# Fitting a minibinder to a Pelotomaculum helix-turn-helix protein

A binder at this site has to cover nonpolar side chains on several helices while satisfying the backbone of a short loop and the charged groups nearby. Any polar group it shields from water needs a new partner. The target is a helix-turn-helix domain protein from an unclassified Pelotomaculum, and the binder is a helical miniprotein of 93 residues.

Target sequence: MPERAILKKHREKLGLTQQQVADIASINIRQYQRFESGERRISGTSFRIGAAIADILELDVHELVYNHTVEAYLKEKKEMERLKNQSEEE

Starting design: SKEEKTKRVLRVLIKLMGRAVINNESEEEVKKEVEKAFKELGLDDEELKKSTVKFFLGVIENPELPFSKILFEFMMLVLARLMPEKAEEILSQ

In silico complex, binder last:
């Protein structure tokens, strides 16, 4: 199940609107909607925002960390290294 | 099992870290909560406890660091103590 679907499932189970989640997390609703649309992933956002969303939605971060996050982190690490090399940092 | 215990440890401590950052906890609050969590988890590892407190305080000072990076680094910190063979496996990728 993709992250965007997990976020939506947990939010709807808790009876929360996207606006309510954004308000509690102290982010703009457009920022939150990018997570549920798949435009952005919580893995790439700040720890503060990711932790707030995970707490609000009661996400099982352990399952994300142990198996899924290792793969996601390694993919994110490789992508960030590619972009850095592409930008000609010196 | 050792794997199941380690997963439980990670679940508890990562949740605790998230709340410490959200609440902007002081050093004394972090120490108290980590101490309590280690007792509840049955962890008798003073080095891991000290490292956990230091890690939490570092994230509190830099809460805008990427979510996955922080989670990965903390997971590796815990795995190095509780499942070093798994930590080595991940690092060899």
């Amino acid at each position: 199940m993709p992250e965007r679907a997990i976020l939506k499932k947990h939010r709807e189970k808790l009876g929360l609107t996207q606006q309510q989640v954004a308000d509690i997390a102290s982010i703009n609703i457009r920022q939150y909607q990018r997570f549920e649309s798949g435009e952005r992933r919580i893995s790439g956002t700040s720890f503060r925002i990711g932790a707030a969303i995970a707490d609000i939605l009661e996400l099982d971060v352990h399952e994300l960390v142990y198996n899924h996050t290792v793969e996601a982190y390694l993919k994110e690490k490789k992508e960030m290294e590619r972009l850095k090399n592409q930008s000609e940092e010196e | 099992s050792k794997e199941e215990k380690t997963k439980r440890v990670l679940r508890v401590l990562i949740k605790l870290m998230g709340r410490a950052v959200i609440n902007n906890e002081s050093e004394e609050e972090v120490k108290k909560e980590v101490e309590k969590a280690f007792k509840e988890l049955g962890l008798d590892d003073e080095e891991l406890k000290k490292s956990t407190v230091k890690f939490f305080l570092g994230v509190i000072e830099n809460p805008e660091l990427p979510f996955s990076k922080i989670l990965f680094e903390f997971m590796m910190l815990v795995l190095a103590r509780l499942m070093p063979e798994k930590a080595e496996e991940i690092l060899s990728q």

All structures and binding changes here are computed predictions, with nothing measured in the lab. Each mutant is made from the incumbent, the best design up to that point, and compared with it.

## E3W/K69I

Neither binder Glu3, in helix 1, nor Lys69, in helix 4, keeps a steady hold on the target. The E3W/K69I mutant and the starting design are predicted to bind about equally. The tryptophan reaches target Tyr66 and the isoleucine target Tyr73, but these contacts may be too peripheral to matter. Neither substitution is kept.

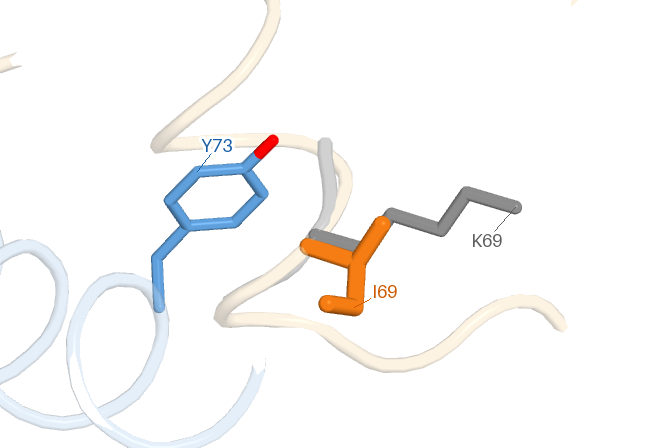
K69I beside target Tyr73, with the old side chain gray, the new one orange and the target blue. Only one of the repeated predictions is pictured each time, with dashes for its possible hydrogen bonds; the text counts only contacts that most of the models share.

## E64D

Binder Glu64, in the loop before helix 4, only grazes target Ser46 and Phe47. With E64D in place, the binder is expected to hold the target about as well, so glutamate stays. The aspartate rests against target Ser46, and keeping the charge probably makes the shortening easy to absorb.

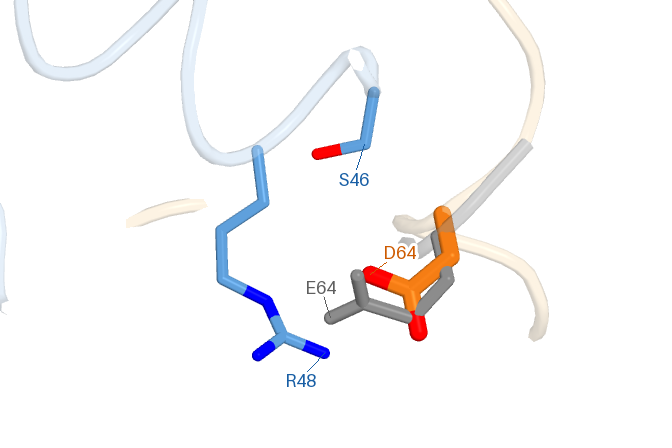
E64D with target Ser46 and Arg48.

## M75Y

In binder helix 4, Met75 lies against target Val65 and Tyr66. Modeling suggests that M75Y gains affinity, and this mutant becomes the incumbent. The tyrosine meets target Val70, while binder Phe67 loses touch with target Ala51. A broad, rigid ring may cover this nonpolar stretch better than flexible methionine.

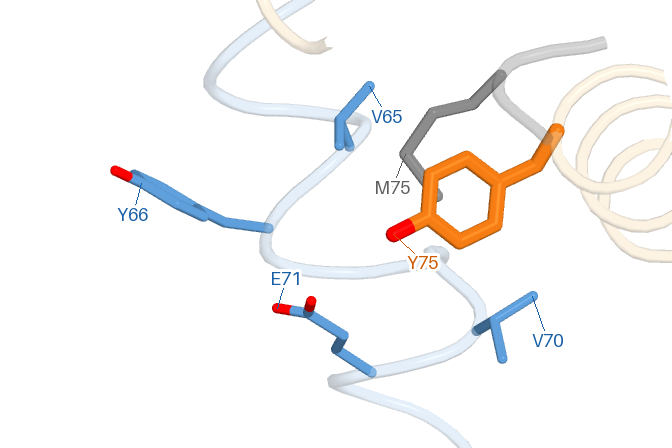
M75Y with target Val65, Tyr66, Val70 and Glu71.

## V21W

Binder Val21, in helix 1, sits against target Phe47 and Arg48. Applied to the incumbent, V21W is predicted to disfavor binding strongly and is dropped. The mutant cannot be placed reliably, so its contacts are unknown. The likely problem is an indole too large for the space valine occupies.

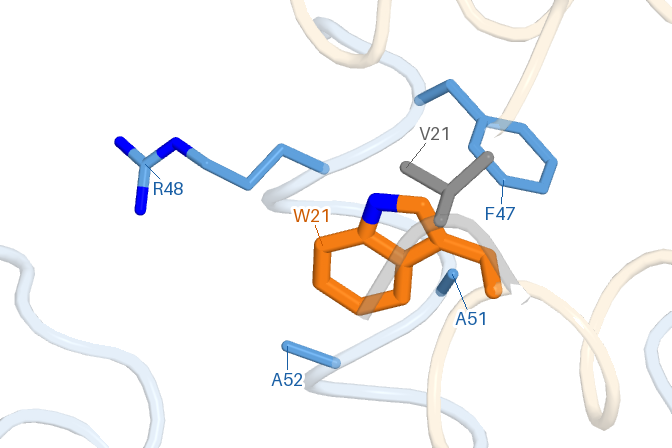
V21W with target Phe47, Arg48, Ala51 and Ala52.

## Y75A

Y75A removes the binder ring that covers target Val70. The mutant is predicted to bind more weakly than the incumbent, and tyrosine stays. Alanine just brushes target Val65, which supports the idea that this position needs enough bulk to reach across the interface.

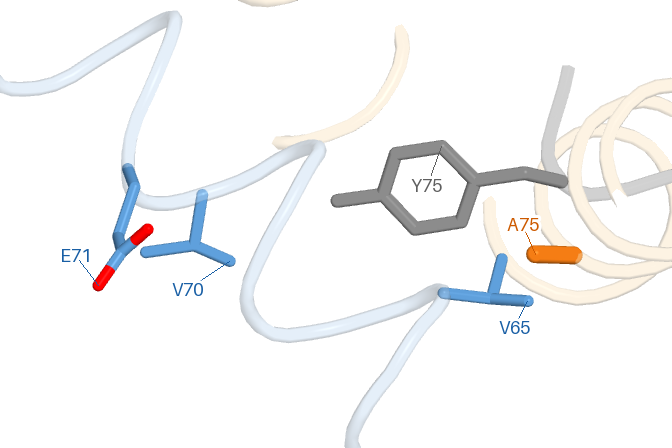
Y75A with target Val65, Val70 and Glu71.

## I22V/L71I

Binder Ile22, in helix 1, touches target Ala51, Ala52 and Asp55, while the incumbent's Leu71, in helix 4, has no consistent partner. With I22V/L71I, expected binding is about the same, and the pair is not adopted. Valine still covers both alanines, and the new isoleucine reaches target Thr69. Both changes preserve aliphatic character, which probably explains the tolerance.

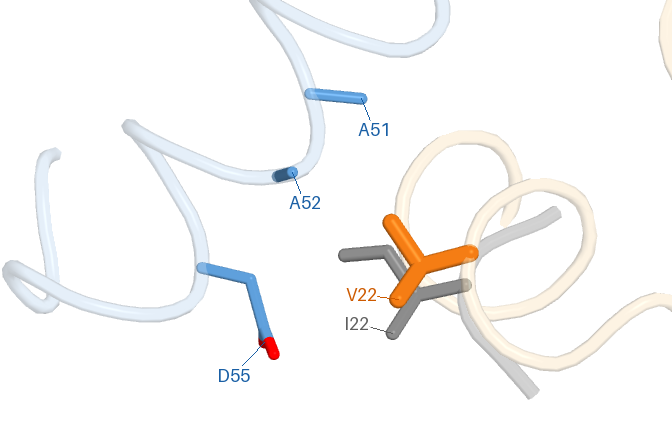
I22V with target Ala51, Ala52 and Asp55.

## V21A

V21A trims the binder valine that spans target Phe47 and Arg48. Modeling suggests a loss of affinity, so valine stays. Alanine retains only target Phe47; elsewhere, binder Ile22 leaves target Asp55 and binder Phe67 regains target Ala51. Together with the tryptophan result, this points to a space suited to a medium-sized side chain.

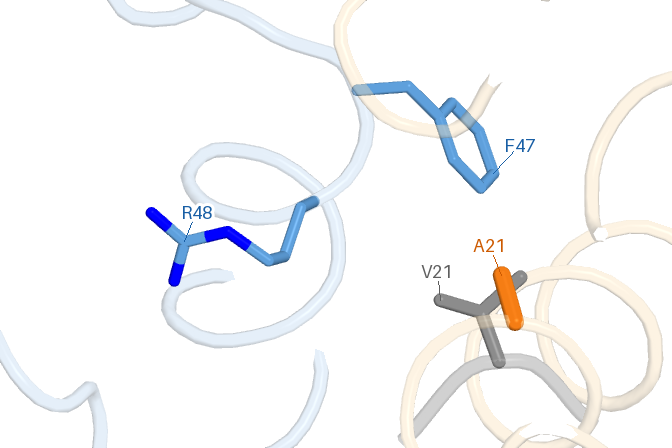
V21A with target Phe47 and Arg48.

## G18P/P63Q

Binder Gly18, in helix 1, lightly contacts target Phe47 and Ala51, and the binder's loop residue Pro63 shares a backbone hydrogen bond with target Arg48. G18P/P63Q is computed to disfavor binding severely and is discarded. No dependable bound arrangement emerges. Proline could distort helix 1, and glutamine could loosen the loop, but their effects cannot be separated.

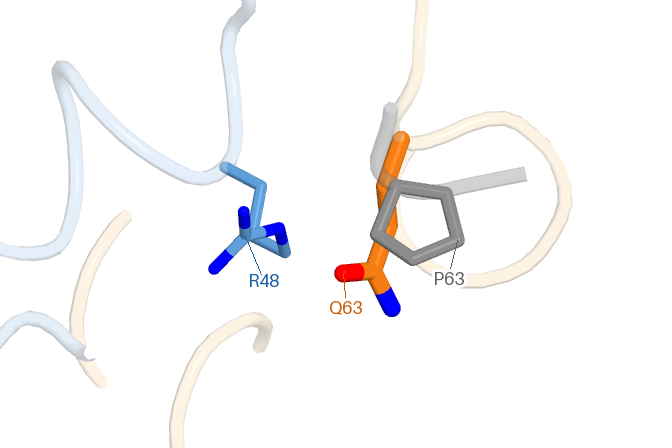
P63Q with target Arg48.

## M17F/E64P

Binder Met17, in helix 1, leans on target Phe47. In the incumbent, binder Glu64 touches and hydrogen-bonds to target Ser46 and forms a salt bridge with target Arg48. The M17F/E64P mutant is predicted to bind far more weakly and is rejected. Its position on the target is uncertain. Phenylalanine may crowd the target ring, while proline removes the carboxylate and restricts the loop; either could be responsible.

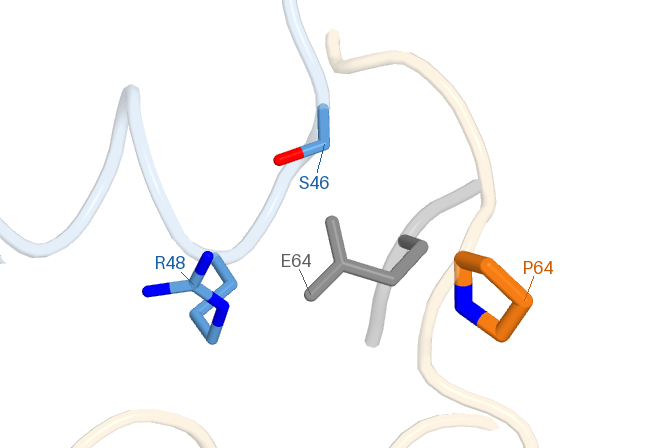
E64P with target Ser46 and Arg48, the mutant superimposed on the earlier design's pose.

## F67S/F72Y

In helix 4, binder Phe67 nestles among target Ile42, Ser43, Phe47 and Gly50, its backbone bonded to that of target Thr45. Binder Phe72 touches target Val70. With F67S/F72Y, predicted binding is about unchanged, and the incumbent stands.

Serine keeps the backbone bond and hydrogen-bonds to the main chain of target Ile42, Thr45 and Ser46, while tyrosine lies against target Tyr73 and Leu74. Either set of contacts might offset the lost ring, so serine is not shown to be harmless alone.

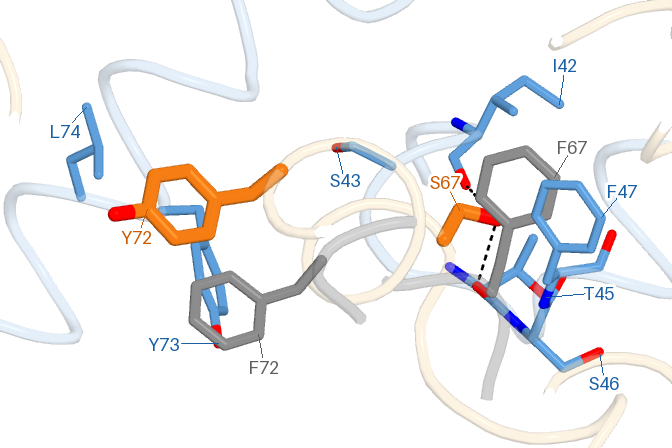
F67S/F72Y with target Ile42, Ser43, Thr45, Ser46, Phe47, Tyr73 and Leu74.

## I70M

Binder Ile70, in helix 4, presses against target Phe47. Modeling indicates that I70M costs affinity, so isoleucine stays. Methionine touches the same ring, but its neighbors shift: binder Phe67 trades target Ser43 for Ala51, and binder Leu71 and Phe72 reach target Phe47 and Thr69, respectively. The longer, unbranched chain may unsettle the local fit.

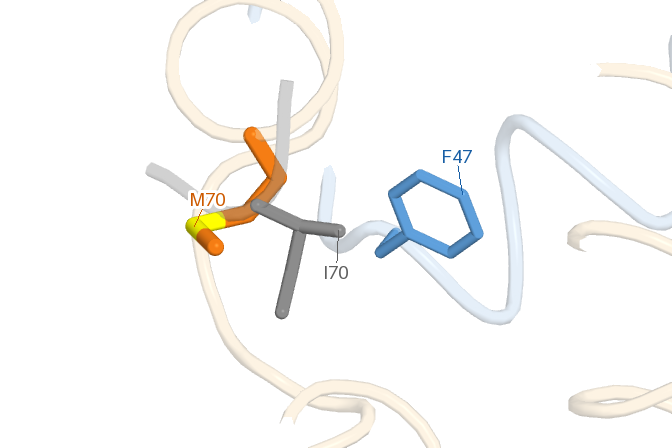
I70M with target Phe47.

## L65E/L71F

The binder's loop residue Leu65 makes a backbone hydrogen bond with target Phe47, and binder Leu71 lacks a stable contact. L65E/L71F is predicted to favor binding, and both substitutions enter the incumbent.

Glutamate preserves the backbone bond, while phenylalanine spreads over target His62, Val65, Tyr66 and Thr69. Binder Phe67 also recovers target Ala51, and binder Arg19 loses its packing against target Asp55. Filling an underused patch with the ring is the likelier source of the gain, although neither substitution is tested alone.

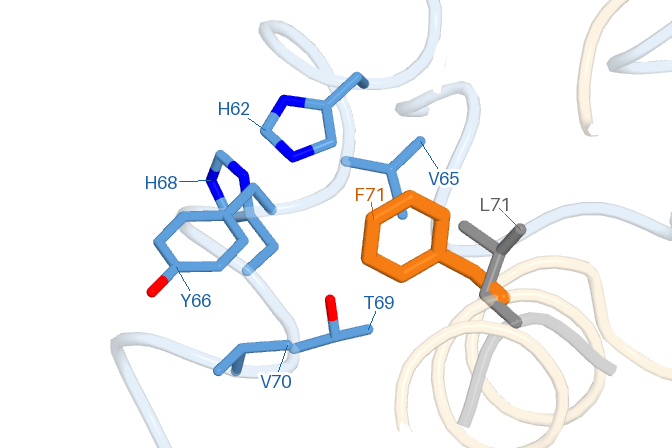
L71F with target His62, Val65, Tyr66, His68, Thr69 and Val70.

## F71L/Y75R

Binder Phe71 now covers target His62, Val65, Tyr66 and Thr69, and binder Tyr75 covers target Tyr66 and Val70. The F71L/Y75R mutant has weaker predicted binding than the incumbent, so both rings stay. Leucine reaches only target Val65, and arginine touches and hydrogen-bonds to target Tyr66. That bond apparently cannot repay the nonpolar coverage lost across the two positions.

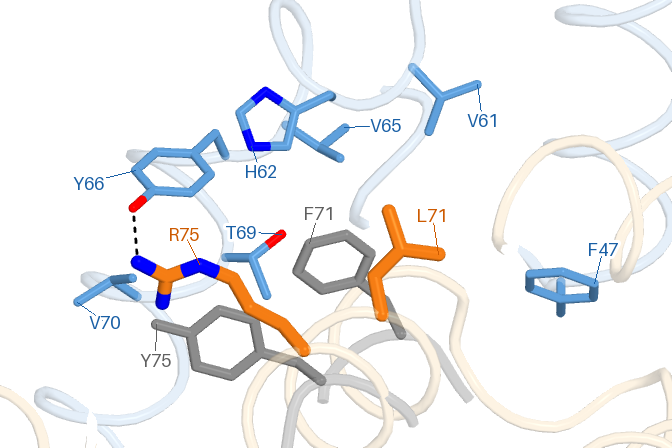
F71L/Y75R with target Phe47, Val61, His62, Val65, Tyr66, Thr69 and Val70.

## I14Y/P66I

Binder Ile14, in helix 1, contacts target Val61, while Pro66 in the binder's loop skims target Thr45, Ser46 and Phe47. With I14Y/P66I, the binder is expected to bind better, and the pair is carried forward.

Tyrosine spans target Val61 and His62, and isoleucine settles on target Gly44. Binder Phe71 adds target Val61, while binder Phe67 gives up target Ala51. Wider coverage of the helix, a closer fit over the glycine, or both could explain the gain.

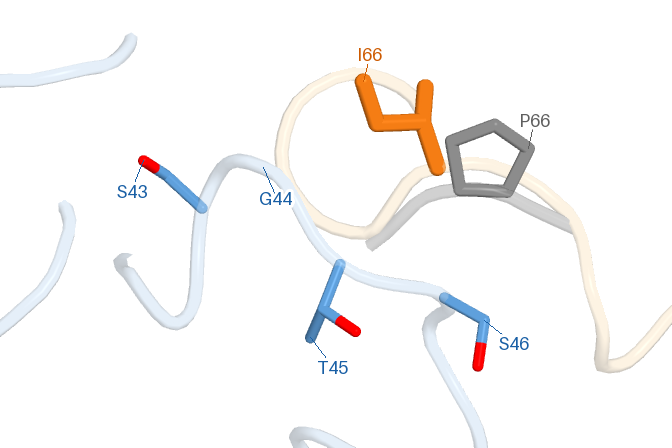
P66I with target Ser43, Gly44, Thr45 and Ser46.

## L10F

Binder Leu10, in helix 1, rests on target His62. Modeling suggests that affinity holds steady with L10F, and leucine stays. Phenylalanine meets the same histidine, and binder Arg11 loses its salt bridge to target Glu63. The larger side chain finds no new partner, which may be why it adds nothing.

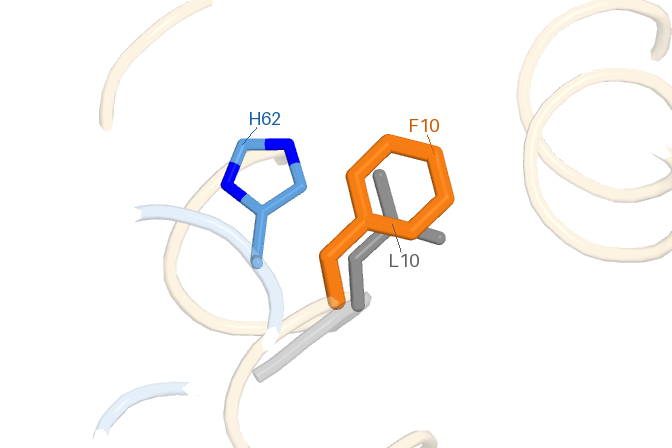
L10F with target His62.

## V9A/I70V

Binder Val9, in helix 1, makes no lasting contact, whereas binder Ile70 abuts target Phe47. V9A/I70V is computed to be about neutral for binding and is not kept. Alanine stays out of the interface, and valine still reaches the target ring. Unlike methionine, valine preserves branching near the backbone, which may matter more here than length.

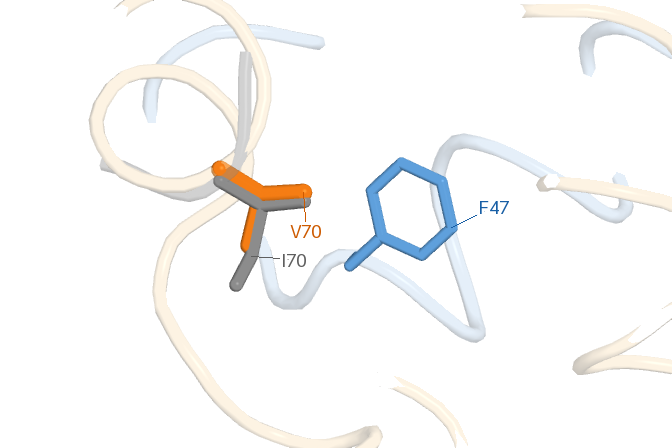
I70V with target Phe47.

## I22T/F71V

Binder Ile22 touches target Ala52 and Asp55, and binder Phe71 lies across target Val61, His62, Val65, Tyr66 and Thr69. The I22T/F71V mutant is predicted to bind less tightly and is set aside.

Threonine has no steady partner, and valine keeps only target Val65 and Thr69. Lost packing at either position could account for the decline, despite a new hydrogen bond from binder Tyr75 to target Tyr66.

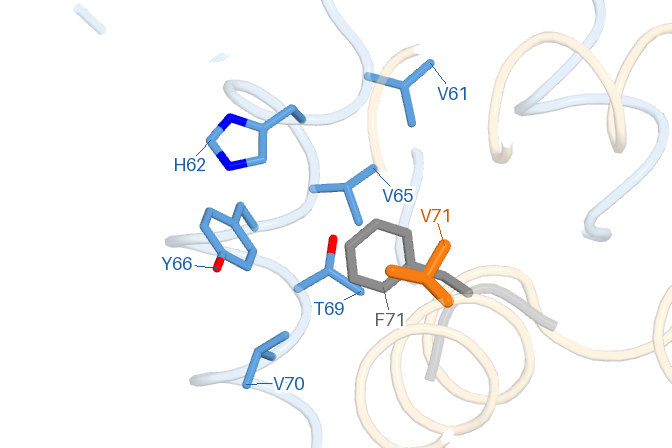
F71V with target Val61, His62, Val65, Tyr66, Thr69 and Val70.

## S68T

Near the start of helix 4, binder Ser68 hydrogen-bonds to the backbone of target Ser43 and touches both that residue and target Thr69. With S68T, expected binding is weaker, so serine stays.

Threonine keeps the bond between backbones but loses the other bond to target Ser43, bonding instead to target Thr69. Binder Tyr75 gains a hydrogen bond to target Tyr66, while binder Tyr14 and Ile90 lose target Val61 and Leu74, respectively. The added methyl may redirect the hydroxyl and shift how the binder sits.

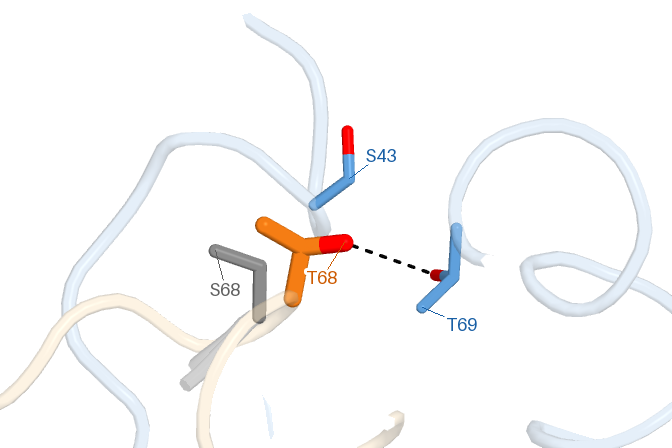
S68T with target Ser43 and Thr69.

## E28K/I70V

Binder Glu28, in helix 2, has no regular target contact, and binder Ile70 sits on target Phe47. Modeling suggests that E28K/I70V retains about the same affinity, leaving the incumbent in place. Lysine finds no partner, valine again keeps the ring contact, and binder Ile90 picks up target Tyr73. The charge reversal probably lies too far from the interface to count.

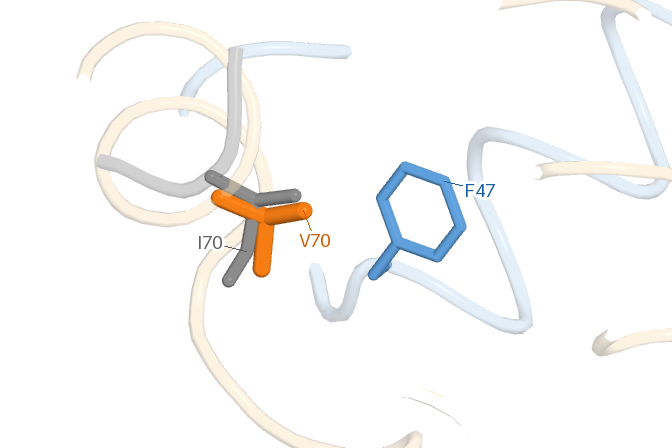
I70V beside target Phe47.

## The resulting design and what the target wants

The best design overall is the incumbent established by I14Y/P66I. It carries I14Y/L65E/P66I/L71F/M75Y and is predicted to bind far better than the start, with a confidently modeled interface.

Final sequence: SKEEKTKRVLRVLYKLMGRAVINNESEEEVKKEVEKAFKELGLDDEELKKSTVKFFLGVIENPEEIFSKIFFEFYMLVLARLMPEKAEEILSQ

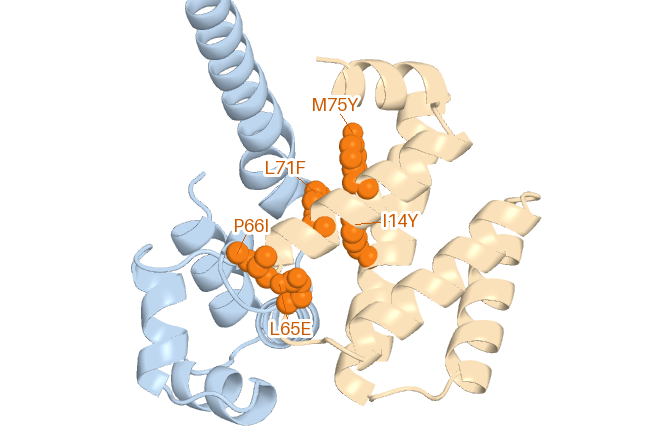
The final complex, with the target pale blue, the binder pale orange and side chains that differ from the start as orange spheres.

The predictions favor a snug nonpolar enclosure for target Phe47, built from binder Met17, Val21, Val59, Phe67 and Ile70. Compact, branched side chains suit two of these positions: valine at 21, and isoleucine or valine at 70. Serine is tolerated at 67, with new hydrogen bonds, but is only tested alongside F72Y.

Along the target surface from Val61 to Val70, the predictions favor aromatic coverage. Binder Tyr75 has the cleanest support, from single substitutions. Binder Phe71 appears in an improved pair, and both pairs that shrink it fare worse. Binder Tyr14 shares its credit with Ile66, which covers target Gly44.

The polar part of the modeled interface rests on backbone hydrogen bonds from binder positions 63, 65, 67 and 68 to target Arg48, Phe47, Thr45 and Ser43, with serine preferred over threonine at 68. Binder Arg11, Arg19 and Glu64 add salt bridges whose individual worth is not established.

The predictions argue against tryptophan or alanine at binder position 21, methionine at 70, and loss of the rings at 71 and 75. New prolines at 18 and 64 also warrant caution, although each comes with a second substitution. Extra contacts at the margins, such as those from binder positions 3 and 69, bring no predicted gain.